Minibinder design against the ribosome-associated translation inhibitor RaiA

An exposed valine on a strand of RaiA, from a Gemmatimonadota bacterium, marks the binding site, with an arginine-rich helix beside it and an acidic, proline-rich tail beyond. The effects reported here, like the structures, come from computational prediction rather than measurement, and real binding may differ.

Target sequence: MRVQITARHCNVPDELLTRTEQQIQKLIRYDPRVASAEVTYTEEKHTRKAEVVLHIDGAEPVVAHAEEREFRSALDKAIDRVTRMLKRERQQHRDHWAPPLPEDTSEAEPS

Starting binder sequence: SERERRRRLRYYLVRFFRDPDNEYYAYQIRRYLQQIDDDDAETILYLFEQVEESRGRDRRRYFYYRRILLRQLYRFYLYYRQ

Here is the predicted structure of the unmutated complex.
């Protein structure tokens, strides 16, 4: 799997880059259609953010995001979130269609 | 009550899916998502921010994130409903 790592307005230590590659490569175990990943790190004041985008062959991209005090925690949380999304996609049959949303024309706008 | 909060979410979601450029419905959905402690809701709020930052500034980025937002928001609604 191809992994692209980007740092925006921050420095990412080599240990985190290695961890990112290692953890992202494990995602193919949950869905072998995962072809590539883009991981973006951002730092804003006291917050460190991780965005994980998975490009899946024959499916729409999956995105997860987390904000933590440390990049490692943000990465781990974003990976956990995207992993759950992958598992839900596999457990539900491949839906290119979805049930209609409930009709809600009888209600006034809630206060 | 949780029932009233779910009814409000449904009201705005139904309308937002039919009119995804509507900023009022987007605002109301974001306000609801900000009130719950849910991992998927946090990611959806992030996606809303990406859509709003790109609106009128980066057409490709806007439609890219909007498509993902609509899909993940719909999946959240189905899951949350259960």
């Amino acid at each position: 799997m191809r992994v692209q790592i980007t740092a925006r307005h921050c420095n990412v230590p080599d240990e985190l880059l290695t961890r990112t590659e290692q953890q992202i490569q494990k995602l193919i175990r949950y869905d072998p259609r995962v072809a590539s990943a883009e991981v973006t790190y951002t730092e804003e004041k006291h917050t460190r953010k991780a965005e994980v985008v998975l490009h899946i062959d024959g499916a729409e991209p999956v995105v997860a995001h987390a904000e933590e005090r440390e990049f490692r925690s943000a990465l781990d949380k974003a990976i956990d979130r995207v992993t759950r999304m992958l598992k839900r996609e596999r457990q539900q049959h491949r839906d290119h269609w979805a049930p209609p949303l409930p009709e809600d024309t009888s209600e006034a706008e809630p206060s | 009550s949780e029932r009233e909060r779910r009814r409000r979410l449904r009201y705005y979601l139904v309308r937002f899916f039919r009119d995804p450029d509507n900023e009022y419905y987007a605002y109301q959905i974001r306000r609801y998502l900000q009130q719950i402690d849910d991992d998927d809701a946090e990611t959806i709020l992030y996606l809303f921010e990406q859509v709003e930052e790109s609106r009128g500034r980066d057409r490709r980025r806007y439609f890219y994130y909007r498509r993902i937002l609509l899909r993940q928001l719909y999946r959240f609604y189905l899951y949350y409903r259960q």

The binder has 82 residues in four helices. Helices 3 and 4 meet the target's strands and helix around its Val63, while helices 1 and 2 and the far end of helix 4 meet the tail. Each mutant is compared with the parent, the best design so far. Residues belong to the binder unless assigned to the target.

1. Asp39Glu with Arg75His leaves predicted affinity about the same. In helix 3, Glu39 keeps the aspartate's salt bridges to target Arg81 and Arg84. In helix 4, His75 hydrogen-bonds to target Gln92 as the arginine does, and also rests against target Glu89. The main polar links survive, and the parent stays.

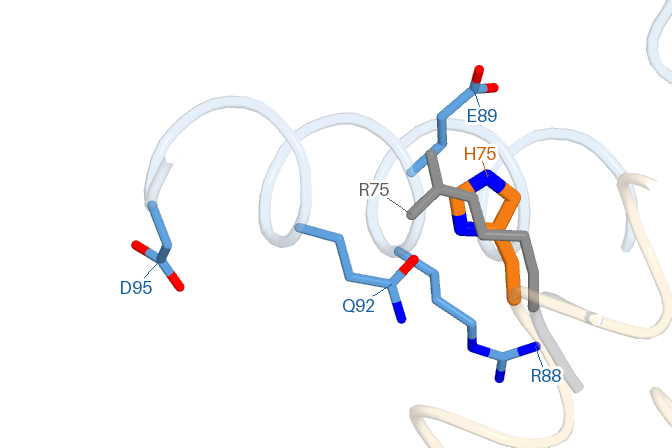
Arg75His near target Arg88, Glu89, Gln92 and Asp95, with the old side chain gray, the new one orange and target residues blue. Dashes in these pictures mark polar contacts in a single prediction; the text follows the consensus of the predictions, so the two can differ.

2. Tyr12Asn, Val14Trp and Tyr46Val are together predicted to diminish binding greatly. In the parent, Tyr12 and Val14 of helix 1 contact target Glu109 and Leu101, while Tyr46 of helix 3 lies against target His65 and hydrogen-bonds to target Glu51. The mutant cannot be placed reliably. Losing two rings and their hydroxyls may be responsible, as may the bulky tryptophan.

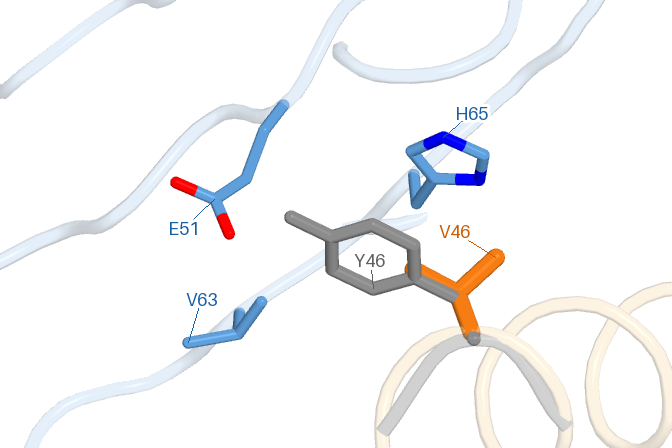
Tyr46Val, overlaid on the parent's pose, with target Glu51, Val63 and His65.

3. With Thr43Asp and Gln72Met, the modelled interface deteriorates severely. Thr43 of helix 3 sits against target Ala64 and Met85, and Gln72 of helix 4 hydrogen-bonds to the target's Val63 backbone. No dependable binding arrangement emerges for the mutant. Methionine cannot form that bond, and aspartate may put a charge in too sheltered a spot.

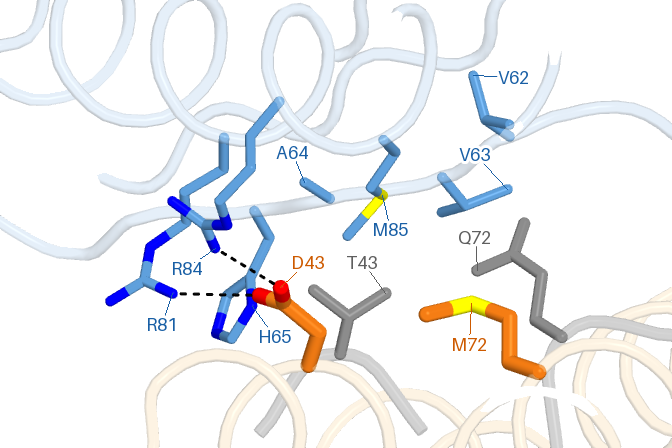
Thr43Asp and Gln72Met near target Val63, Ala64, His65 and Met85.

4. Arg8Lys, Arg15His and Phe17Asp, all in helix 1, make little difference to predicted binding. Lys8 retains arginine's contacts with target Pro110 and the Ser111 backbone. His15 gives up the salt bridge to target Asp104, Asp17 only grazes the target Leu101 that phenylalanine covers, and Tyr77 leaves target Pro102. These tail contacts appear dispensable here, and the parent is kept.

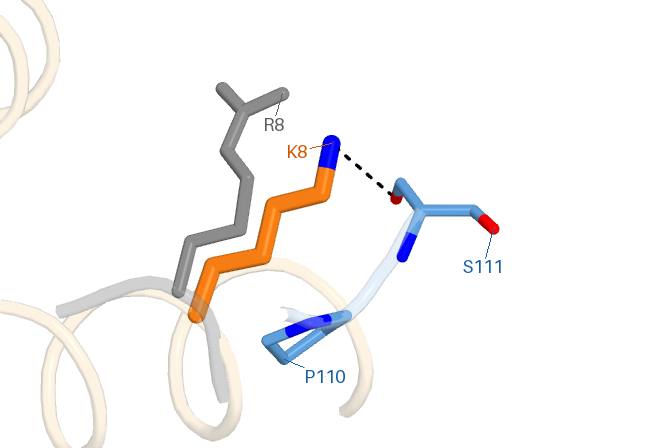
Arg8Lys beside target Pro110 and Ser111.

5. The mutant carrying Thr43Asn and Arg75Asn is predicted to bind much more tightly. Where threonine only rests against target Ala64 and Met85, Asn43 hydrogen-bonds to the target backbone at Val63 and His65. An amide can both donate and accept hydrogen bonds, which suits an exposed strand edge. Asn75 loses arginine's bond to target Gln92, though Leu78 now touches that residue, and Asp39 adds a salt bridge to target Lys77. The backbone bonds are a plausible cause, but neither replacement is tested alone. Both carry forward as the new parent.

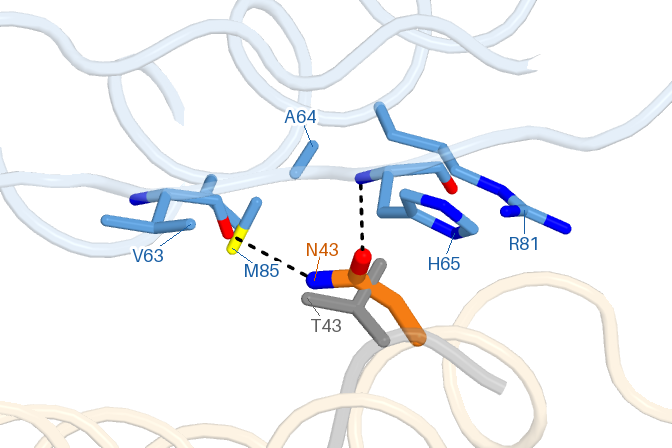
Thr43Asn with target Val63, Ala64, His65, Arg81 and Met85.

6. Predicted affinity is far lower with Arg15His, Arg67Met and Gln72Glu. His15 loses the salt bridge to target Asp104, and Met67 in helix 4 touches target Glu60 without arginine's complementary charge. Glu72 gains a salt bridge to target Arg88 but drops the bond to the target's Val63 backbone. Since mutant 4 tolerates His15, the helix 4 replacements are the likelier cause.

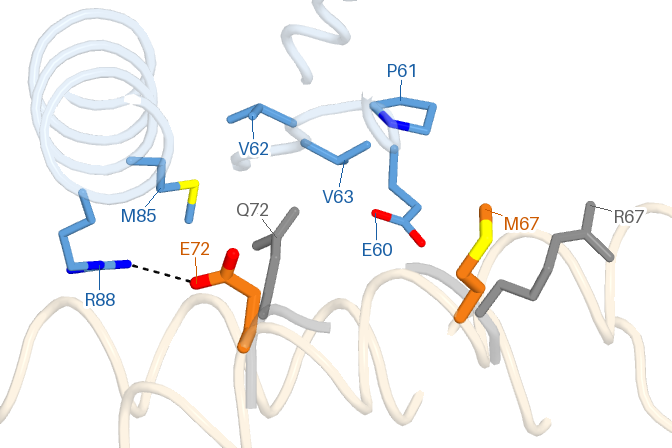
Gln72Glu and Arg67Met near target Glu60, Val63, Met85 and Arg88.

7. Arg8Lys plus Tyr77Phe is predicted to diminish binding sharply. Lys8 keeps the backbone bond to target Ser111 but loses the one to target Pro110. Phe77, in helix 4, moves from target Pro102 to Leu101. The tolerance of Lys8 in mutant 4 casts suspicion on the missing hydroxyl, but these small shifts do not explain so large a drop.

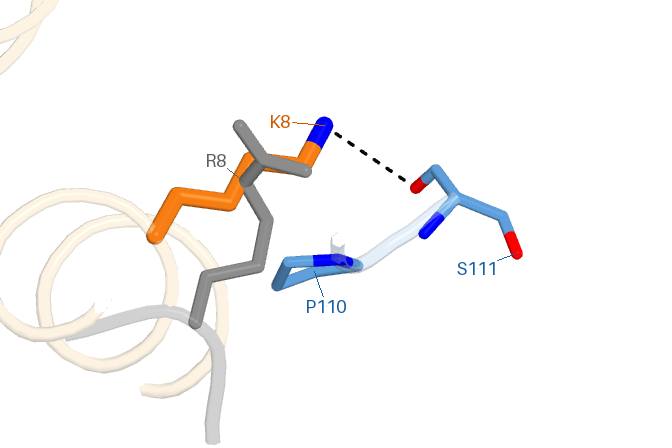
Arg8Lys next to target Pro110 and Ser111.

8. Combining Asn43Glu, Ile68Asn and Gln72Tyr gives a mutant predicted to bind far more weakly. Glu43 bonds to target His65 and Arg81 but loses asparagine's bond to the target's Val63 backbone. Asn68 and Tyr72 both bond to that backbone, while Leu47 loses contact with target Val63. The added polar contacts may not repay the cost of burying a charge and replacing the isoleucine that covers this valine.

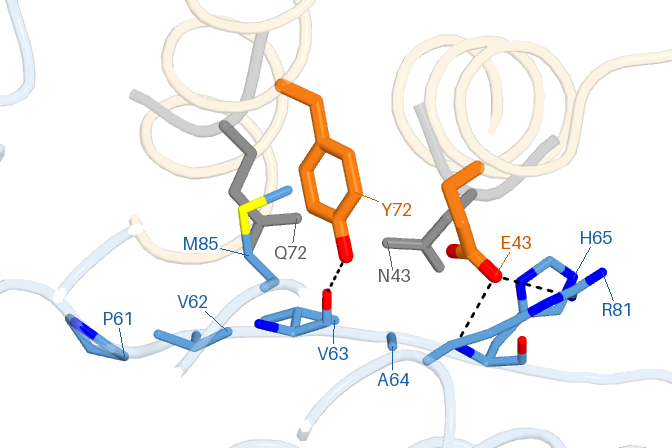
Asn43Glu and Gln72Tyr around target Val63, His65, Arg81 and Met85.

9. The modelled interface deteriorates badly with Asn43Tyr and Tyr79Asp, and no trustworthy complex is obtained. Tyrosine is probably too large for asparagine's place against the target backbone at Val63 and His65. Asp79, in helix 4, removes a ring that lies against target Arg88 in the starting design. Either could be responsible.

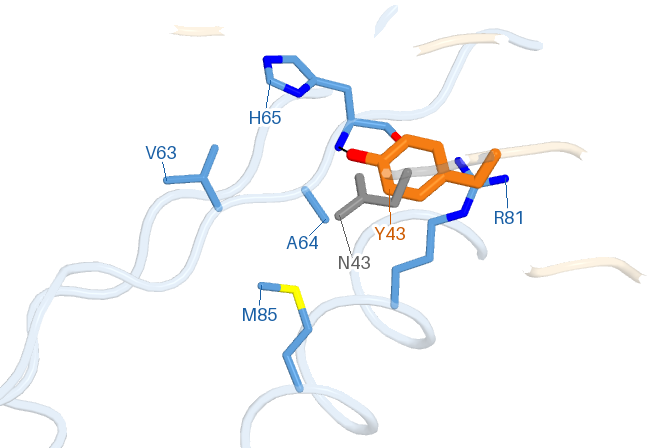
Asn43Tyr near target Val63, Ala64, His65, Arg81 and Met85.

10. Arg10Phe and Tyr12Trp bring a much lower predicted affinity. Arg10 only brushes target Glu103 and Thr105, and Phe10 finds no lasting partner. Trp12 lies against target Glu109 and Pro110 but lacks tyrosine's hydrogen bond to the glutamate. Losing both that bond and a positive charge near the acidic tail may account for the decline.

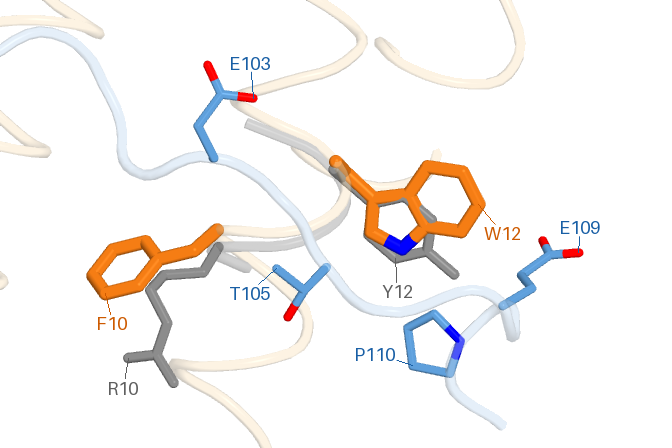
Tyr12Trp and Arg10Phe with target Glu103, Thr105, Glu109 and Pro110.

11. Asp39Arg with Tyr46Lys is predicted to diminish binding drastically. The parent's Asp39 pairs with target Lys77, Arg81 and Arg84, so arginine here would face like charges. Lys46 could in principle pair with target Glu51, but it offers no ring to target His65. The mutant's position is too uncertain to check either idea.

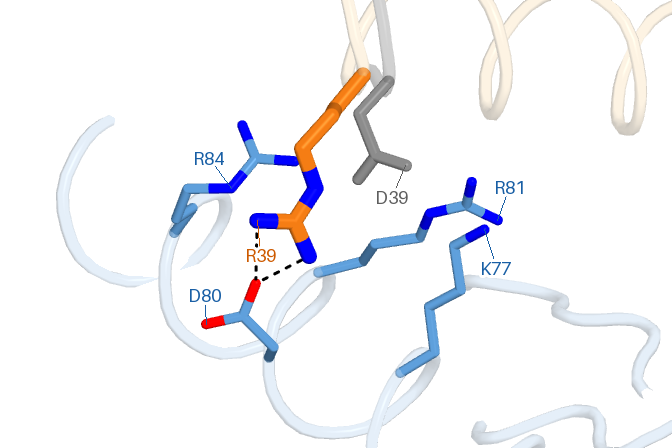
Asp39Arg facing target Lys77, Asp80, Arg81 and Arg84.

12. With Arg10Tyr and Gln72Asp, the binder is predicted to bind much more weakly. Neither new side chain holds a stable target contact. Position 10 has little to lose, whereas position 72 gives up target Met85 and the bond to the target's Val63 backbone. Aspartate is shorter than glutamine and has no side-chain donor, which probably suits the strand edge poorly.

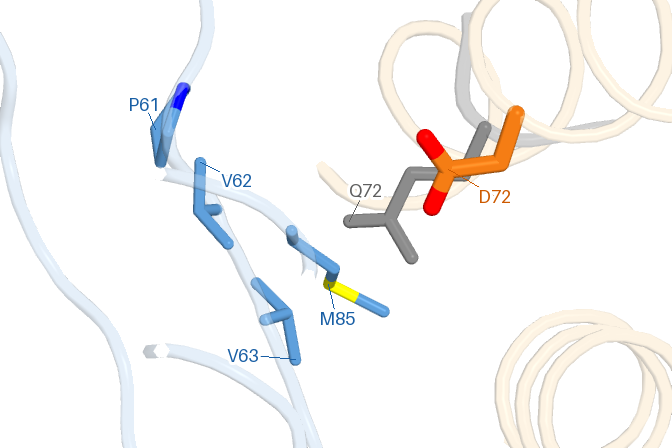
Gln72Asp near target Pro61, Val62, Val63 and Met85.

13. Predicted affinity is lower for Tyr11Trp, Asp39Glu and Asn75Arg. Trp11, in helix 1, keeps tyrosine's contacts with target Ala108, Glu109 and Pro110 and adds a bond to the Ala108 backbone. The restored Arg75 engages target Glu89 and Gln92. Glu39, however, keeps only the salt bridge to target Arg84 and sits near target Asp80, which may outweigh those gains.

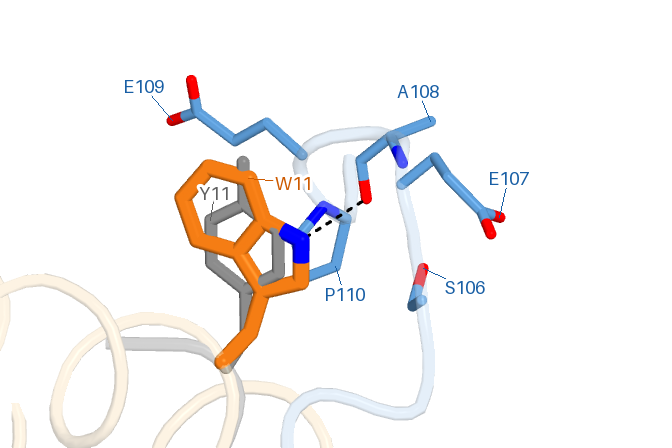
Tyr11Trp along target Ser106 to Pro110.

14. Arg8Val, Tyr12Phe and Asp39Asn are predicted to diminish binding. Val8 and Phe12 still touch target Pro110 and Glu109, respectively, but lose their hydrogen bonds to the tail. Asn39 bonds to target Arg81 yet forfeits all of aspartate's salt bridges. Each replacement removes a polar interaction, so the cost may be shared.

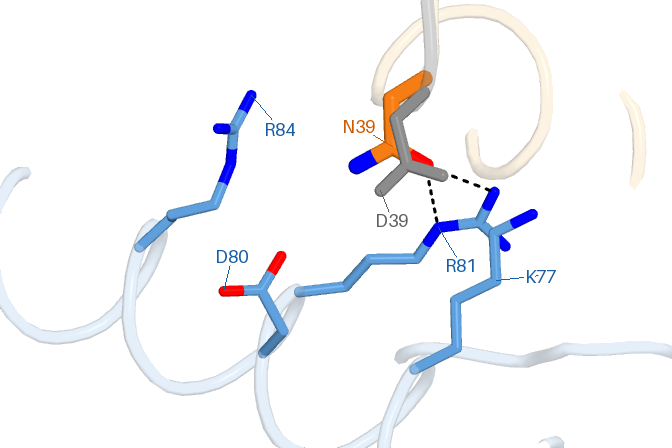
Asp39Asn beside target Lys77, Asp80, Arg81 and Arg84.

15. Under Arg15Lys and Arg67Leu, the modelled interface deteriorates greatly. The salt bridges from these positions to target Asp104 and Glu60 disappear, and the binder shifts. Arg71 takes over target Glu60, while Arg8 and Tyr11 lose target Pro110. Together with mutants 4 and 6, this suggests that Arg67 matters more than Arg15.

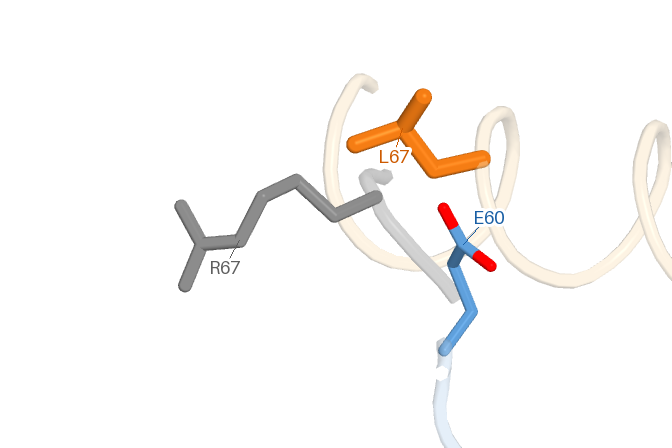
Arg67Leu beside target Glu60.

16. Tyr11Trp, Tyr64Phe and Ile68Val are together predicted to boost binding. Trp11 keeps tyrosine's tail contacts and adds a bond to the target's Glu107 backbone. In helix 4, Phe64 settles against target Pro61 and Val63, which tyrosine only skims, and the smaller Val68 still touches that valine. Asn75 gains a bond to target Gln92, while Asp39 loses target Lys77. A closer nonpolar fit may explain the gain, though no replacement is isolated and Trp11 also appears in mutant 13. All three carry forward.

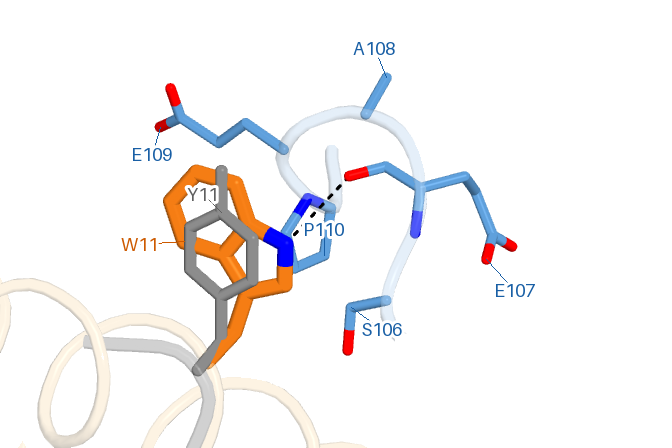
Tyr11Trp with target Ser106, Glu107, Ala108, Glu109 and Pro110.

Mutant 16 is the best design overall. It carries Tyr11Trp, Thr43Asn, Tyr64Phe, Ile68Val and Arg75Asn, has a confidently modelled interface, and is predicted to bind far more tightly than the starting design.

Final binder sequence: SERERRRRLRWYLVRFFRDPDNEYYAYQIRRYLQQIDDDDAENILYLFEQVEESRGRDRRRYFFYRRVLLRQLYNFYLYYRQ

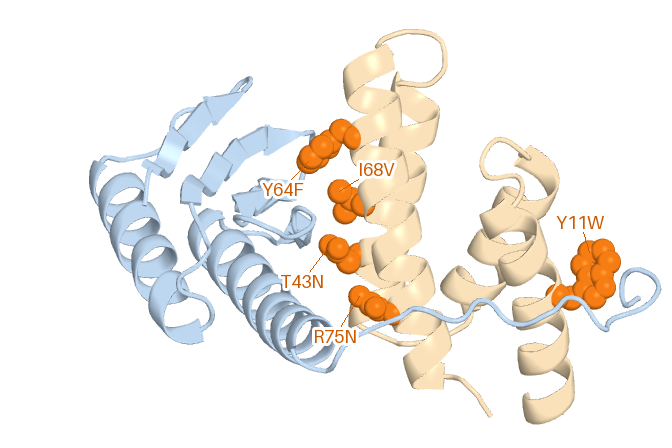
The whole final complex, with the target pale blue, the binder pale orange and side chains that differ from the start as orange spheres.

Although every mutant combines replacements, the predictions favor a consistent pattern. At the center, they favor neutral amides at binder positions 43 and 72, bonded to the target backbone at Val63 and His65, with nonpolar residues at 47, 64 and 68 covering target Val63. Around this core, they favor aspartates at 39 and 40 against the target's basic helix, arginine at 67 for target Glu60, tyrosine at 46 for target Glu51 and His65, and asparagine at 75 near target Glu89 and Gln92. Along the tail, they favor an aromatic ring at 11 and tyrosines at 12 and 77, while 15 and 17 look more forgiving.

The predictions argue against acidic or bulky aromatic residues at 43 and 72, a positive charge at 39, nonpolar residues at 67, and removing the hydroxyls at 12, 46 and 77. Extra polar contacts are not enough to raise predicted affinity, and they seem most useful when the nonpolar cover over target Val63 stays intact.